# Mutating an antibody Fv against a PadR domain

The target was a transcription regulator PadR N-terminal domain-containing protein from Lactobacillaceae.

Target sequence: MNNSQLLKGILEGCVLFVISDGEIYGYELVQKLNKLGFTDLIGGTVYPLLQKLEKRGDLSSQRKPSSEGPSRKYYSLTTQGRKQMTEFADQWQSLELVVNQIISRKGEQDD

Starting Fv, with heavy (HC) and light (LC) chains each numbered sequentially: VH: EVQLVESGGGLVQPGGSLRLSCAASGYTFRKFEMHWVRQAPGKGLEWVGYNYQRISITNYNEKFKGRFTISSDKSKNTAYLQMNSLRAEDTAVYYCSREIGSGALDYWGQGTLVTVSS VL: DIQMTQSPSSLSASVGDRVTITCRASQAINKYLAWYQQKPGKAPKLLIYSASNLHTGVPSRFSGSGSGTDFTLTISSLQPEDFATYYCQEVLRLPITFGQGTKVEIK

This is the structural model for those sequences.
Amino acid sequence: MNNSQLLKGILEGCVLFVISDGEIYGYELVQKLNKLGFTDLIGGTVYPLLQKLEKRGDLSSQRKPSSEGPSRKYYSLTTQGRKQMTEFADQWQSLELVVNQIISRKGEQDD
Amino acid sequence: EVQLVESGGGLVQPGGSLRLSCAASGYTFRKFEMHWVRQAPGKGLEWVGYNYQRISITNYNEKFKGRFTISSDKSKNTAYLQMNSLRAEDTAVYYCSREIGSGALDYWGQGTLVTVSS
Amino acid sequence: DIQMTQSPSSLSASVGDRVTITCRASQAINKYLAWYQQKPGKAPKLLIYSASNLHTGVPSRFSGSGSGTDFTLTISSLQPEDFATYYCQEVLRLPITFGQGTKVEIK
């Protein structure tokens, strides 16, 4: 199932939320998003998003050595990113109420 | 007027527990992060963690994970700090403080003293 | 974690003196820095946010400057009510960290 069009507007917020649990590198983030229900999401979508969020100042990154290969780029939330995450959640809660009200109007009209 | 009032401090033995409360008034509680900061006697300031009530987000200074739990009550405009397995080094004045968009803490409560001693 | 180092740890000054307190971050924090004043037995009070912006009600004798790793709080003409301990705080990311404090004492 391809939900990319439906999710296009909310993916940034979801990524910020997942990173808020603790620093994470790109591959691990893709796996975590897949497990949470974004089953079609791939690195080709996620990695450019991480670069955008870092450039915008929502994320900071640090390379850490790895005993089993090249160093890994770990991302963490900045204060700006934390504010964007909470603003997204506030916006989503408002949108959720509106969408649910619109969907339930079919039930009311069928009465 | 913004007001923050901490309560629940007191004397407790090592290994004991306390729950601190931060009652907030004068602003829309759910729209702001509530941070906990502590200060041991004669020492500097140490960040404990925060809660954002609207969506129940918490984050902790790693030093306190597993022993401290931060929460809030939607209906009471109150934040909580549950402290377990208390140690002598946890003796401090505990403050709650409201965070604003710049990351700064603009309003602070008066603090509540927690003393951990046999 | 970002470490904040304040200098000096204490100083003595007279009313009317110009006082300068510095704060250095262990890594670049842009302008994500706040300054607080704390008097004995009282909670801290916000003085400056975003490195240089005065908080509401703070006298204009207080000023902040700096970006990146090196920051300065300046009191242009010290007043009797300014004898206190001052803290810087980085606010770039969690965990939020404070400097160790600078005590400003009467000479």

Every structure and outcome here was computed, and none was measured in a laboratory.

## Design 1

HC R54->S/HC G103->D/LC R93->E was predicted to bind more loosely than the starting design, which remained the working design. HC R54 had formed a salt bridge with target D90 and a hydrogen bond to Q93, LC R93 had hydrogen-bonded to target S60, and HC G103 had grazed target T79. The mutant could not be placed reliably, though losing the salt bridge plausibly contributed.

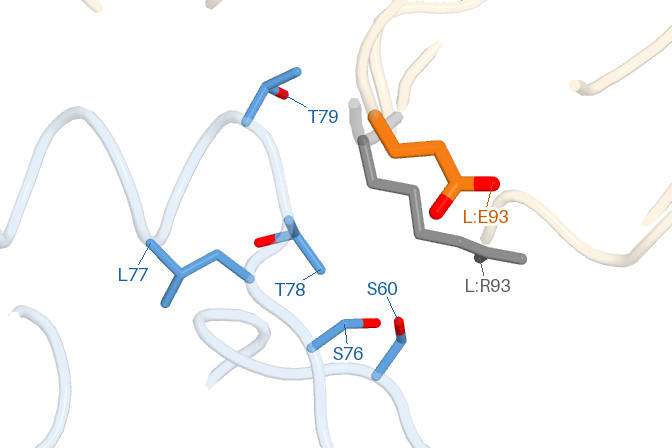
LC R93->E beside target S60 and S76 to T79, with the old side chain gray, the new one orange and target residues blue. In every panel, a dashed line is a polar contact in that particular model; a bond that most other predictions lack is treated as absent in the text.

## Design 2

With HC E99->K/HC S102->D/LC L92->F, predicted binding came out weaker, and the mutations were dropped. HC E99 had paired with target R82 and K83, LC L92 had packed on target T78, and HC S102 had brushed target T79. No dependable pose emerged, but a lysine facing two positive side chains suggested repulsion.

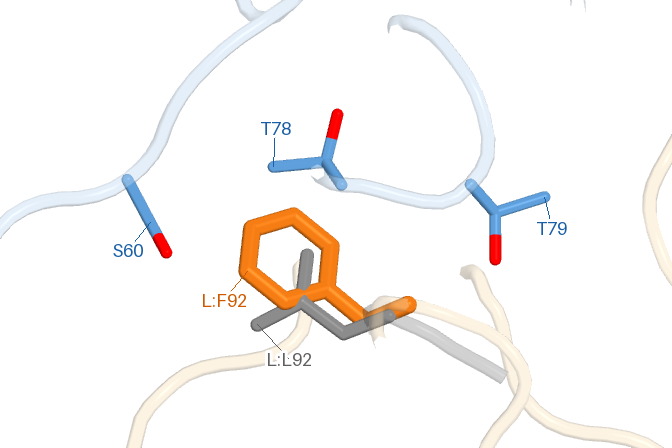
LC L92->F, overlaid on the earlier pose, near target S60, T78 and T79.

## Design 3

LC L92->Y/LC R93->I strongly favored complex formation in the prediction and became the working design. LC Y92 kept the packing on target T78 and the backbone-to-backbone hydrogen bond with T79, lost a second bond to T79, and reached S60. LC I93 traded arginine's hydrogen bond to target S60 for packing on T78. This strand and loop seemed to reward close packing, although neither mutation could be credited alone.

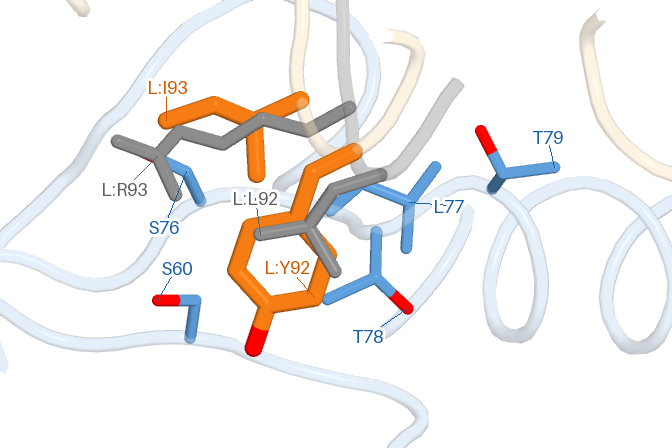
LC L92->Y/LC R93->I with target S60 and S76 to T79.

## Design 4

For HC S102->N/LC Y32->L, modelled binding was much weaker than for the working design, which was retained. LC Y32 had rested against target T79, which HC S102 only skimmed. Leucine may have been a poor substitute for the ring, but the mutant's pose was too uncertain to tell.

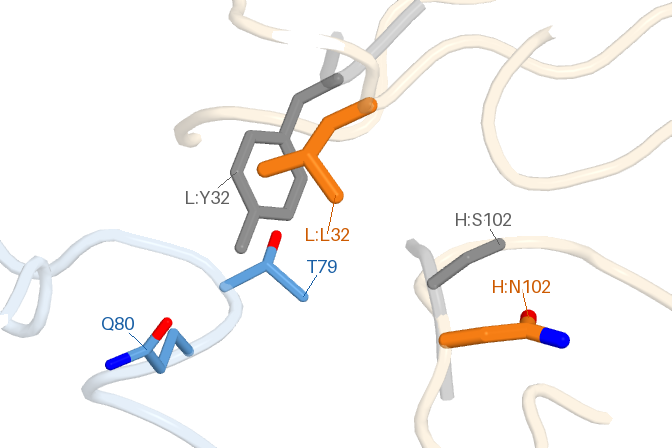
LC Y32->L/HC S102->N near target T79 and Q80.

## Design 5

When HC Y52->L/HC I55->R/HC I100->V was introduced, predicted binding weakened sharply, and the set was discarded. HC Y52 had contacted target T86, HC I55 had covered target F17, T86 and A89, and HC I100 had lain at the edge of target K83. The mutant found no convincing placement. A charged arginine on that largely nonpolar patch was one possible cause.

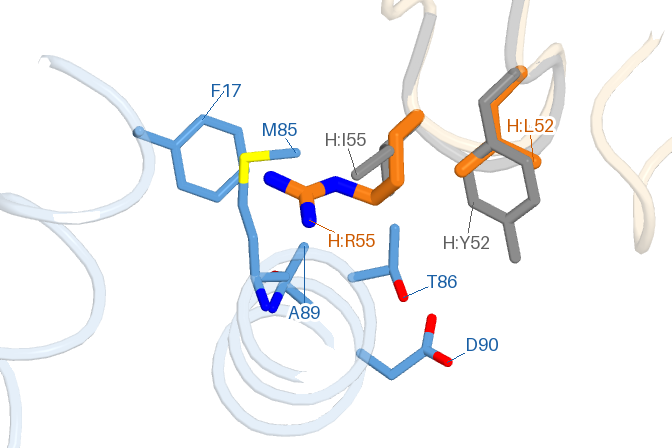
HC I55->R/HC Y52->L, overlaid on the earlier pose, with target F17, M85, T86, A89 and D90.

## Design 6

HC Y52->L alone was predicted to bind more tightly and was carried forward. Leucine packed on target T86 as tyrosine had, while HC I57 lost its contact with target F17. The contacts did not explain the gain, though the smaller side chain may have fitted the helix better. The result also pointed to the other two mutations as the trouble in design 5.

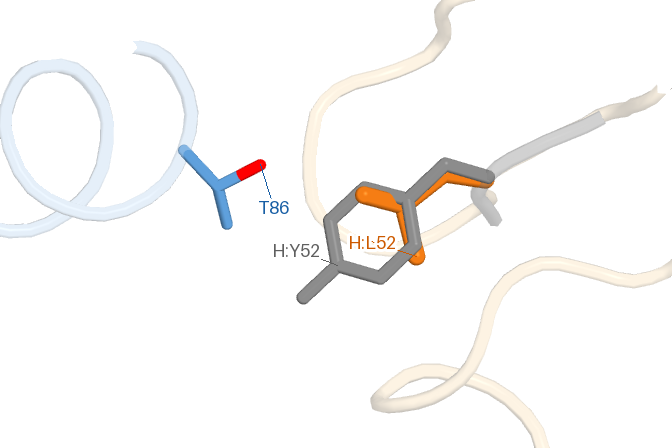
HC Y52->L beside target T86.

## Design 7

With HC E99->Q/HC G101->W/LC I93->Y, computed binding came out far weaker, so the working design stood. Glutamine removed the charge that HC E99 had offered target R82 and K83. Tryptophan added bulk where HC G101 had skirted target T79 and K83, and tyrosine replaced the isoleucine on target T78. Without a trustworthy pose, lost attraction and crowding both remained possible explanations.

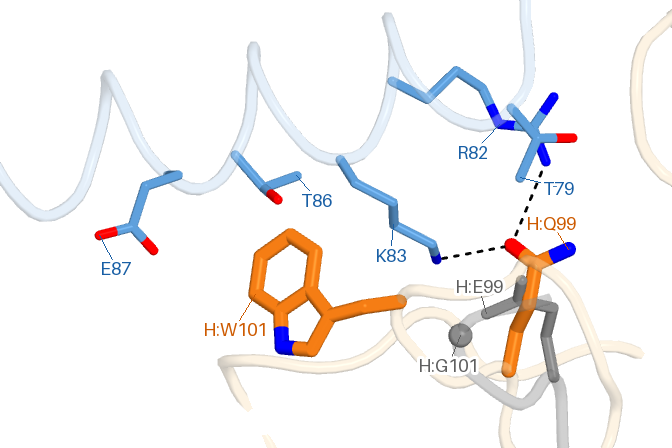
HC G101->W/HC E99->Q with target T79, R82, K83, T86 and E87.

## Design 8

HC Q53->E/HC I57->V/HC G101->S favored complex formation in the model, and all three mutations joined the working design. Their own contacts were unchanged: HC E53 had no stable partner, HC V57 still packed on target M85, and HC S101 still grazed target T79 and K83. Elsewhere, the HC I100 backbone gained a hydrogen bond to target K83, and LC L94 eased away from target R82. A small shift in the loops may have been responsible.

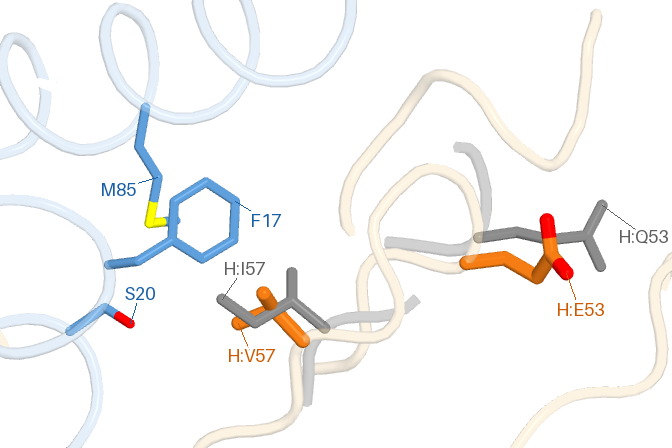
HC I57->V/HC Q53->E near target F17, S20 and M85.

## Design 9

The predicted binding of HC K31->D was far below that of the working design, and lysine stayed. HC K31 had made no lasting contact with the target, yet the mutant could not be positioned with confidence. Direct contacts offered no explanation. The charge reversal may have acted at a distance or altered the loop.

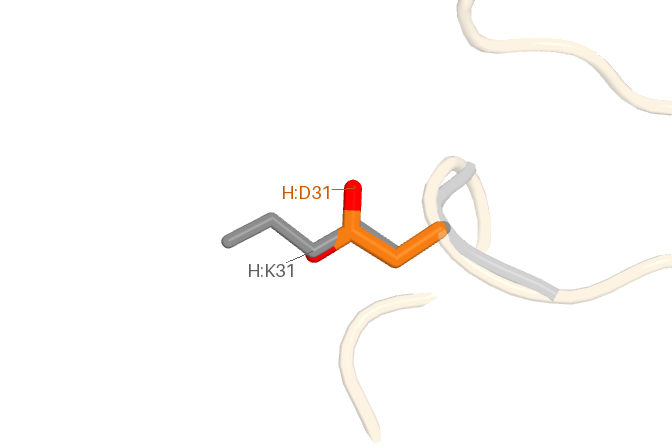
HC K31->D, overlaid on the earlier pose, with no target residue close enough to draw.

## Design 10

Introducing HC Y50->S/HC V57->R/HC I100->V greatly weakened predicted binding, and none of these mutations was kept. HC Y50 had packed on target R82, HC V57 on target M85, and the HC I100 backbone had bonded to target K83. The new pose was unresolved. Removing the ring from the arginine or placing a charge by the methionine could each have hurt, and HC I100->V was never tested alone.

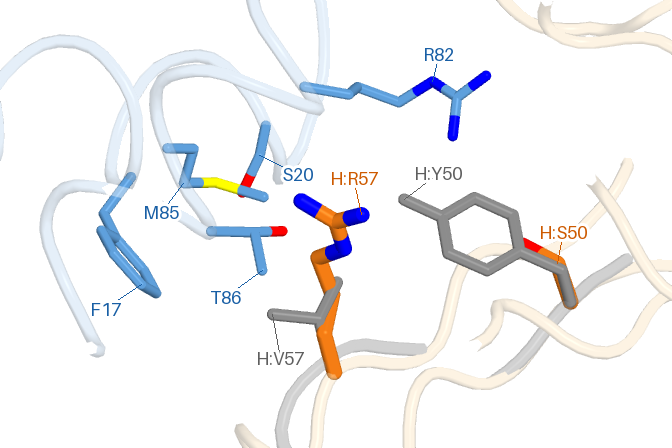
HC V57->R/HC Y50->S, overlaid on the earlier pose, with target F17, S20, R82, M85 and T86.

## Design 11

HC L52->V/HC I55->V/LC L94->R was predicted to bind more loosely and was set aside. HC V52 hardly reached target T86, and HC V55 held target F17 but lost T86 and A89. LC R94 packed on target R82, which leucine had only brushed, bringing like charges together.

HC R54 gained a hydrogen bond to target T86 but lost packing on D90, HC V57 reached target F17, and the HC I100 bond to target K83 disappeared. Thinner packing and repulsion probably outweighed the new contacts.

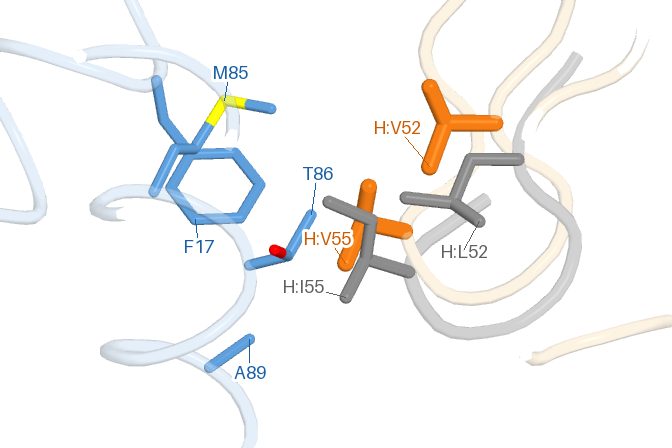
HC I55->V/HC L52->V with target F17, M85, T86 and A89.

## Design 12

With HC G103->L, modelled binding came out much weaker, and glycine was retained. Leucine packed on target T79, which glycine had scarcely touched. HC V57 also gained contact with target F17 and LC Y92 another hydrogen bond to target T79, but the HC I100 bond to target K83 was lost. Added contacts were no guarantee of improvement, perhaps because this loop needed glycine's small size or flexibility.

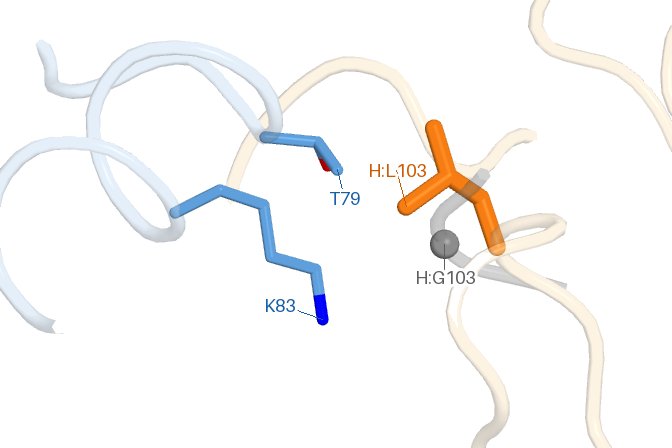
HC G103->L beside target T79 and K83.

## Design 13

HC E33->D/HC L52->F/LC Q27->N strongly disfavored complex formation in the prediction and was not adopted. HC E33 had bridged target R82 and K83, but the shorter aspartate reached only R82. HC F52 added target M85 to its T86 contact, while HC I55 lost target T86 and A89, suggesting that the ring displaced its neighbor. LC N27 still skimmed target Q62 but no longer S60, and the HC I100 bond to target K83 vanished.

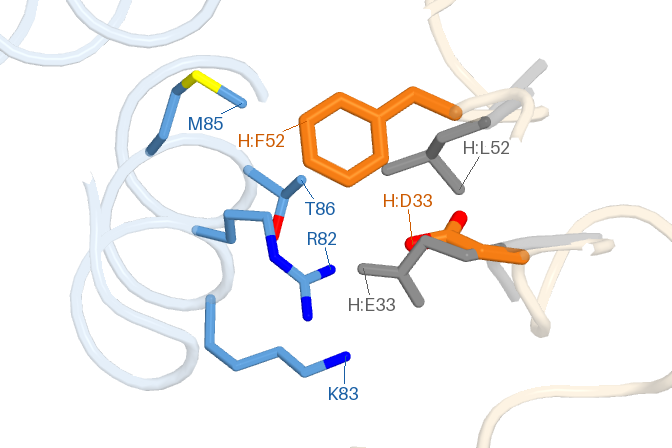
HC E33->D/HC L52->F with target R82, K83, M85 and T86.

## Design 14

For LC Y92->T, computed binding was much weaker than for the working design, which kept its tyrosine. Threonine preserved the backbone hydrogen bond with target T79 but no longer packed on S60 or T78, and LC Y32 lost target T79 as well. The backbone bond apparently needed support from a large side chain.

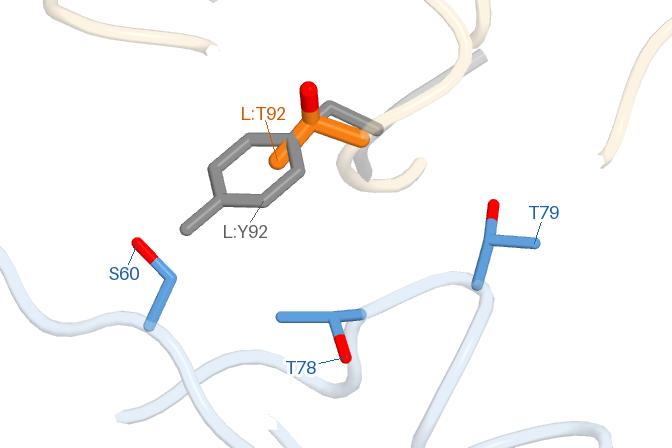
LC Y92->T with target S60, T78 and T79.

## Design 15

When LC N53->T was introduced, predicted binding stayed about the same, and the working design was left unchanged. Neither residue made a steady contact with the target, consistent with a conservative swap outside the interface.

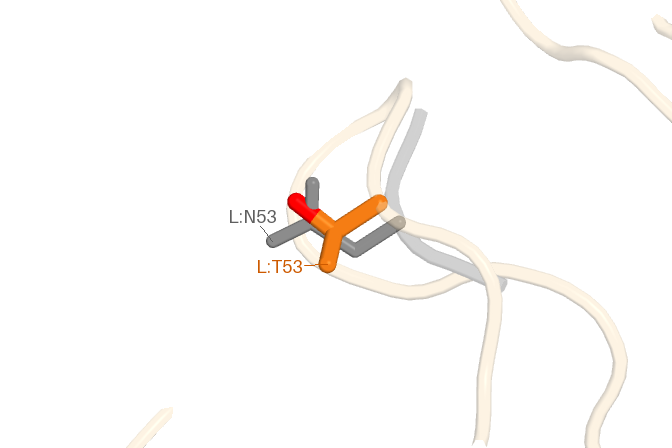
LC N53->T, with no target residue close enough to draw.

## Design 16

HC E99->M was predicted to bind far more loosely and was not kept. Uncharged methionine barely met target R82, replacing salt bridges to both R82 and K83. Target K83 also lost its links to HC E33 and HC I100, while LC L94 regained packing on target R82. This single mutation suggested that the glutamate organized the whole charged cluster, in line with designs 2 and 7.

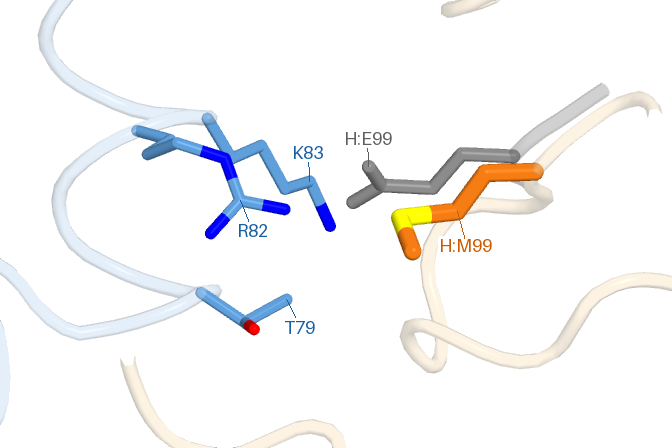
HC E99->M with target T79, R82 and K83.

## The final design and the target's preferences

Design 8 was the best overall, carrying HC Y52->L/HC Q53->E/HC I57->V/HC G101->S/LC L92->Y/LC R93->I. Its predicted binding was far stronger than that of the starting design, although its modelled interface was only moderately certain.

Final sequence: VH: EVQLVESGGGLVQPGGSLRLSCAASGYTFRKFEMHWVRQAPGKGLEWVGYNLERISVTNYNEKFKGRFTISSDKSKNTAYLQMNSLRAEDTAVYYCSREISSGALDYWGQGTLVTVSS VL: DIQMTQSPSSLSASVGDRVTITCRASQAINKYLAWYQQKPGKAPKLLIYSASNLHTGVPSRFSGSGSGTDFTLTISSLQPEDFATYYCQEVYILPITFGQGTKVEIK

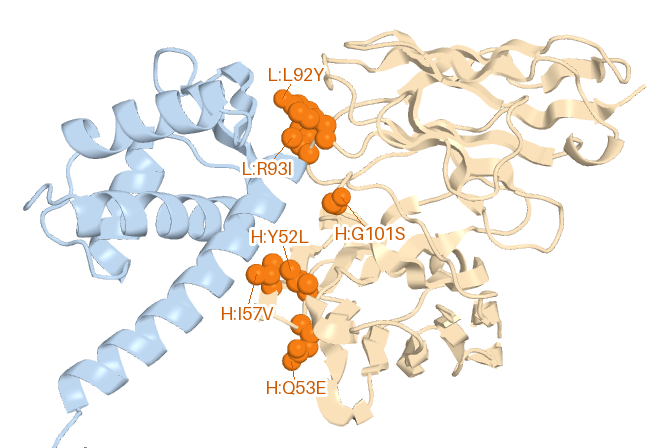
The final complex, with the target pale blue, the binder pale orange and side chains that differ from the start as orange spheres.

The predictions favored glutamates at HC 33 and HC 99, long enough to reach both target R82 and K83. The best design supported them with HC Y50 against target R82 and the HC I100 backbone bonded to target K83, while HC R54 paired with target D90.

The target's helical patch of F17, M85, T86 and A89 appeared to prefer aliphatic side chains: HC L52, I55 and V57. Its S60, T78 and T79 region was best served by LC Y92 and I93, with LC Y32 packing on target T79 and the LC V91 and Y92 backbones hydrogen-bonding to it.

The clearest changes to avoid, on these predictions, were removing the charge at HC 99, shrinking LC Y92, adding bulk at HC G103 and reversing the charge at HC K31. Arginine at HC 55, HC 57 or LC 94 was also suspect, though it was only tested alongside other mutations.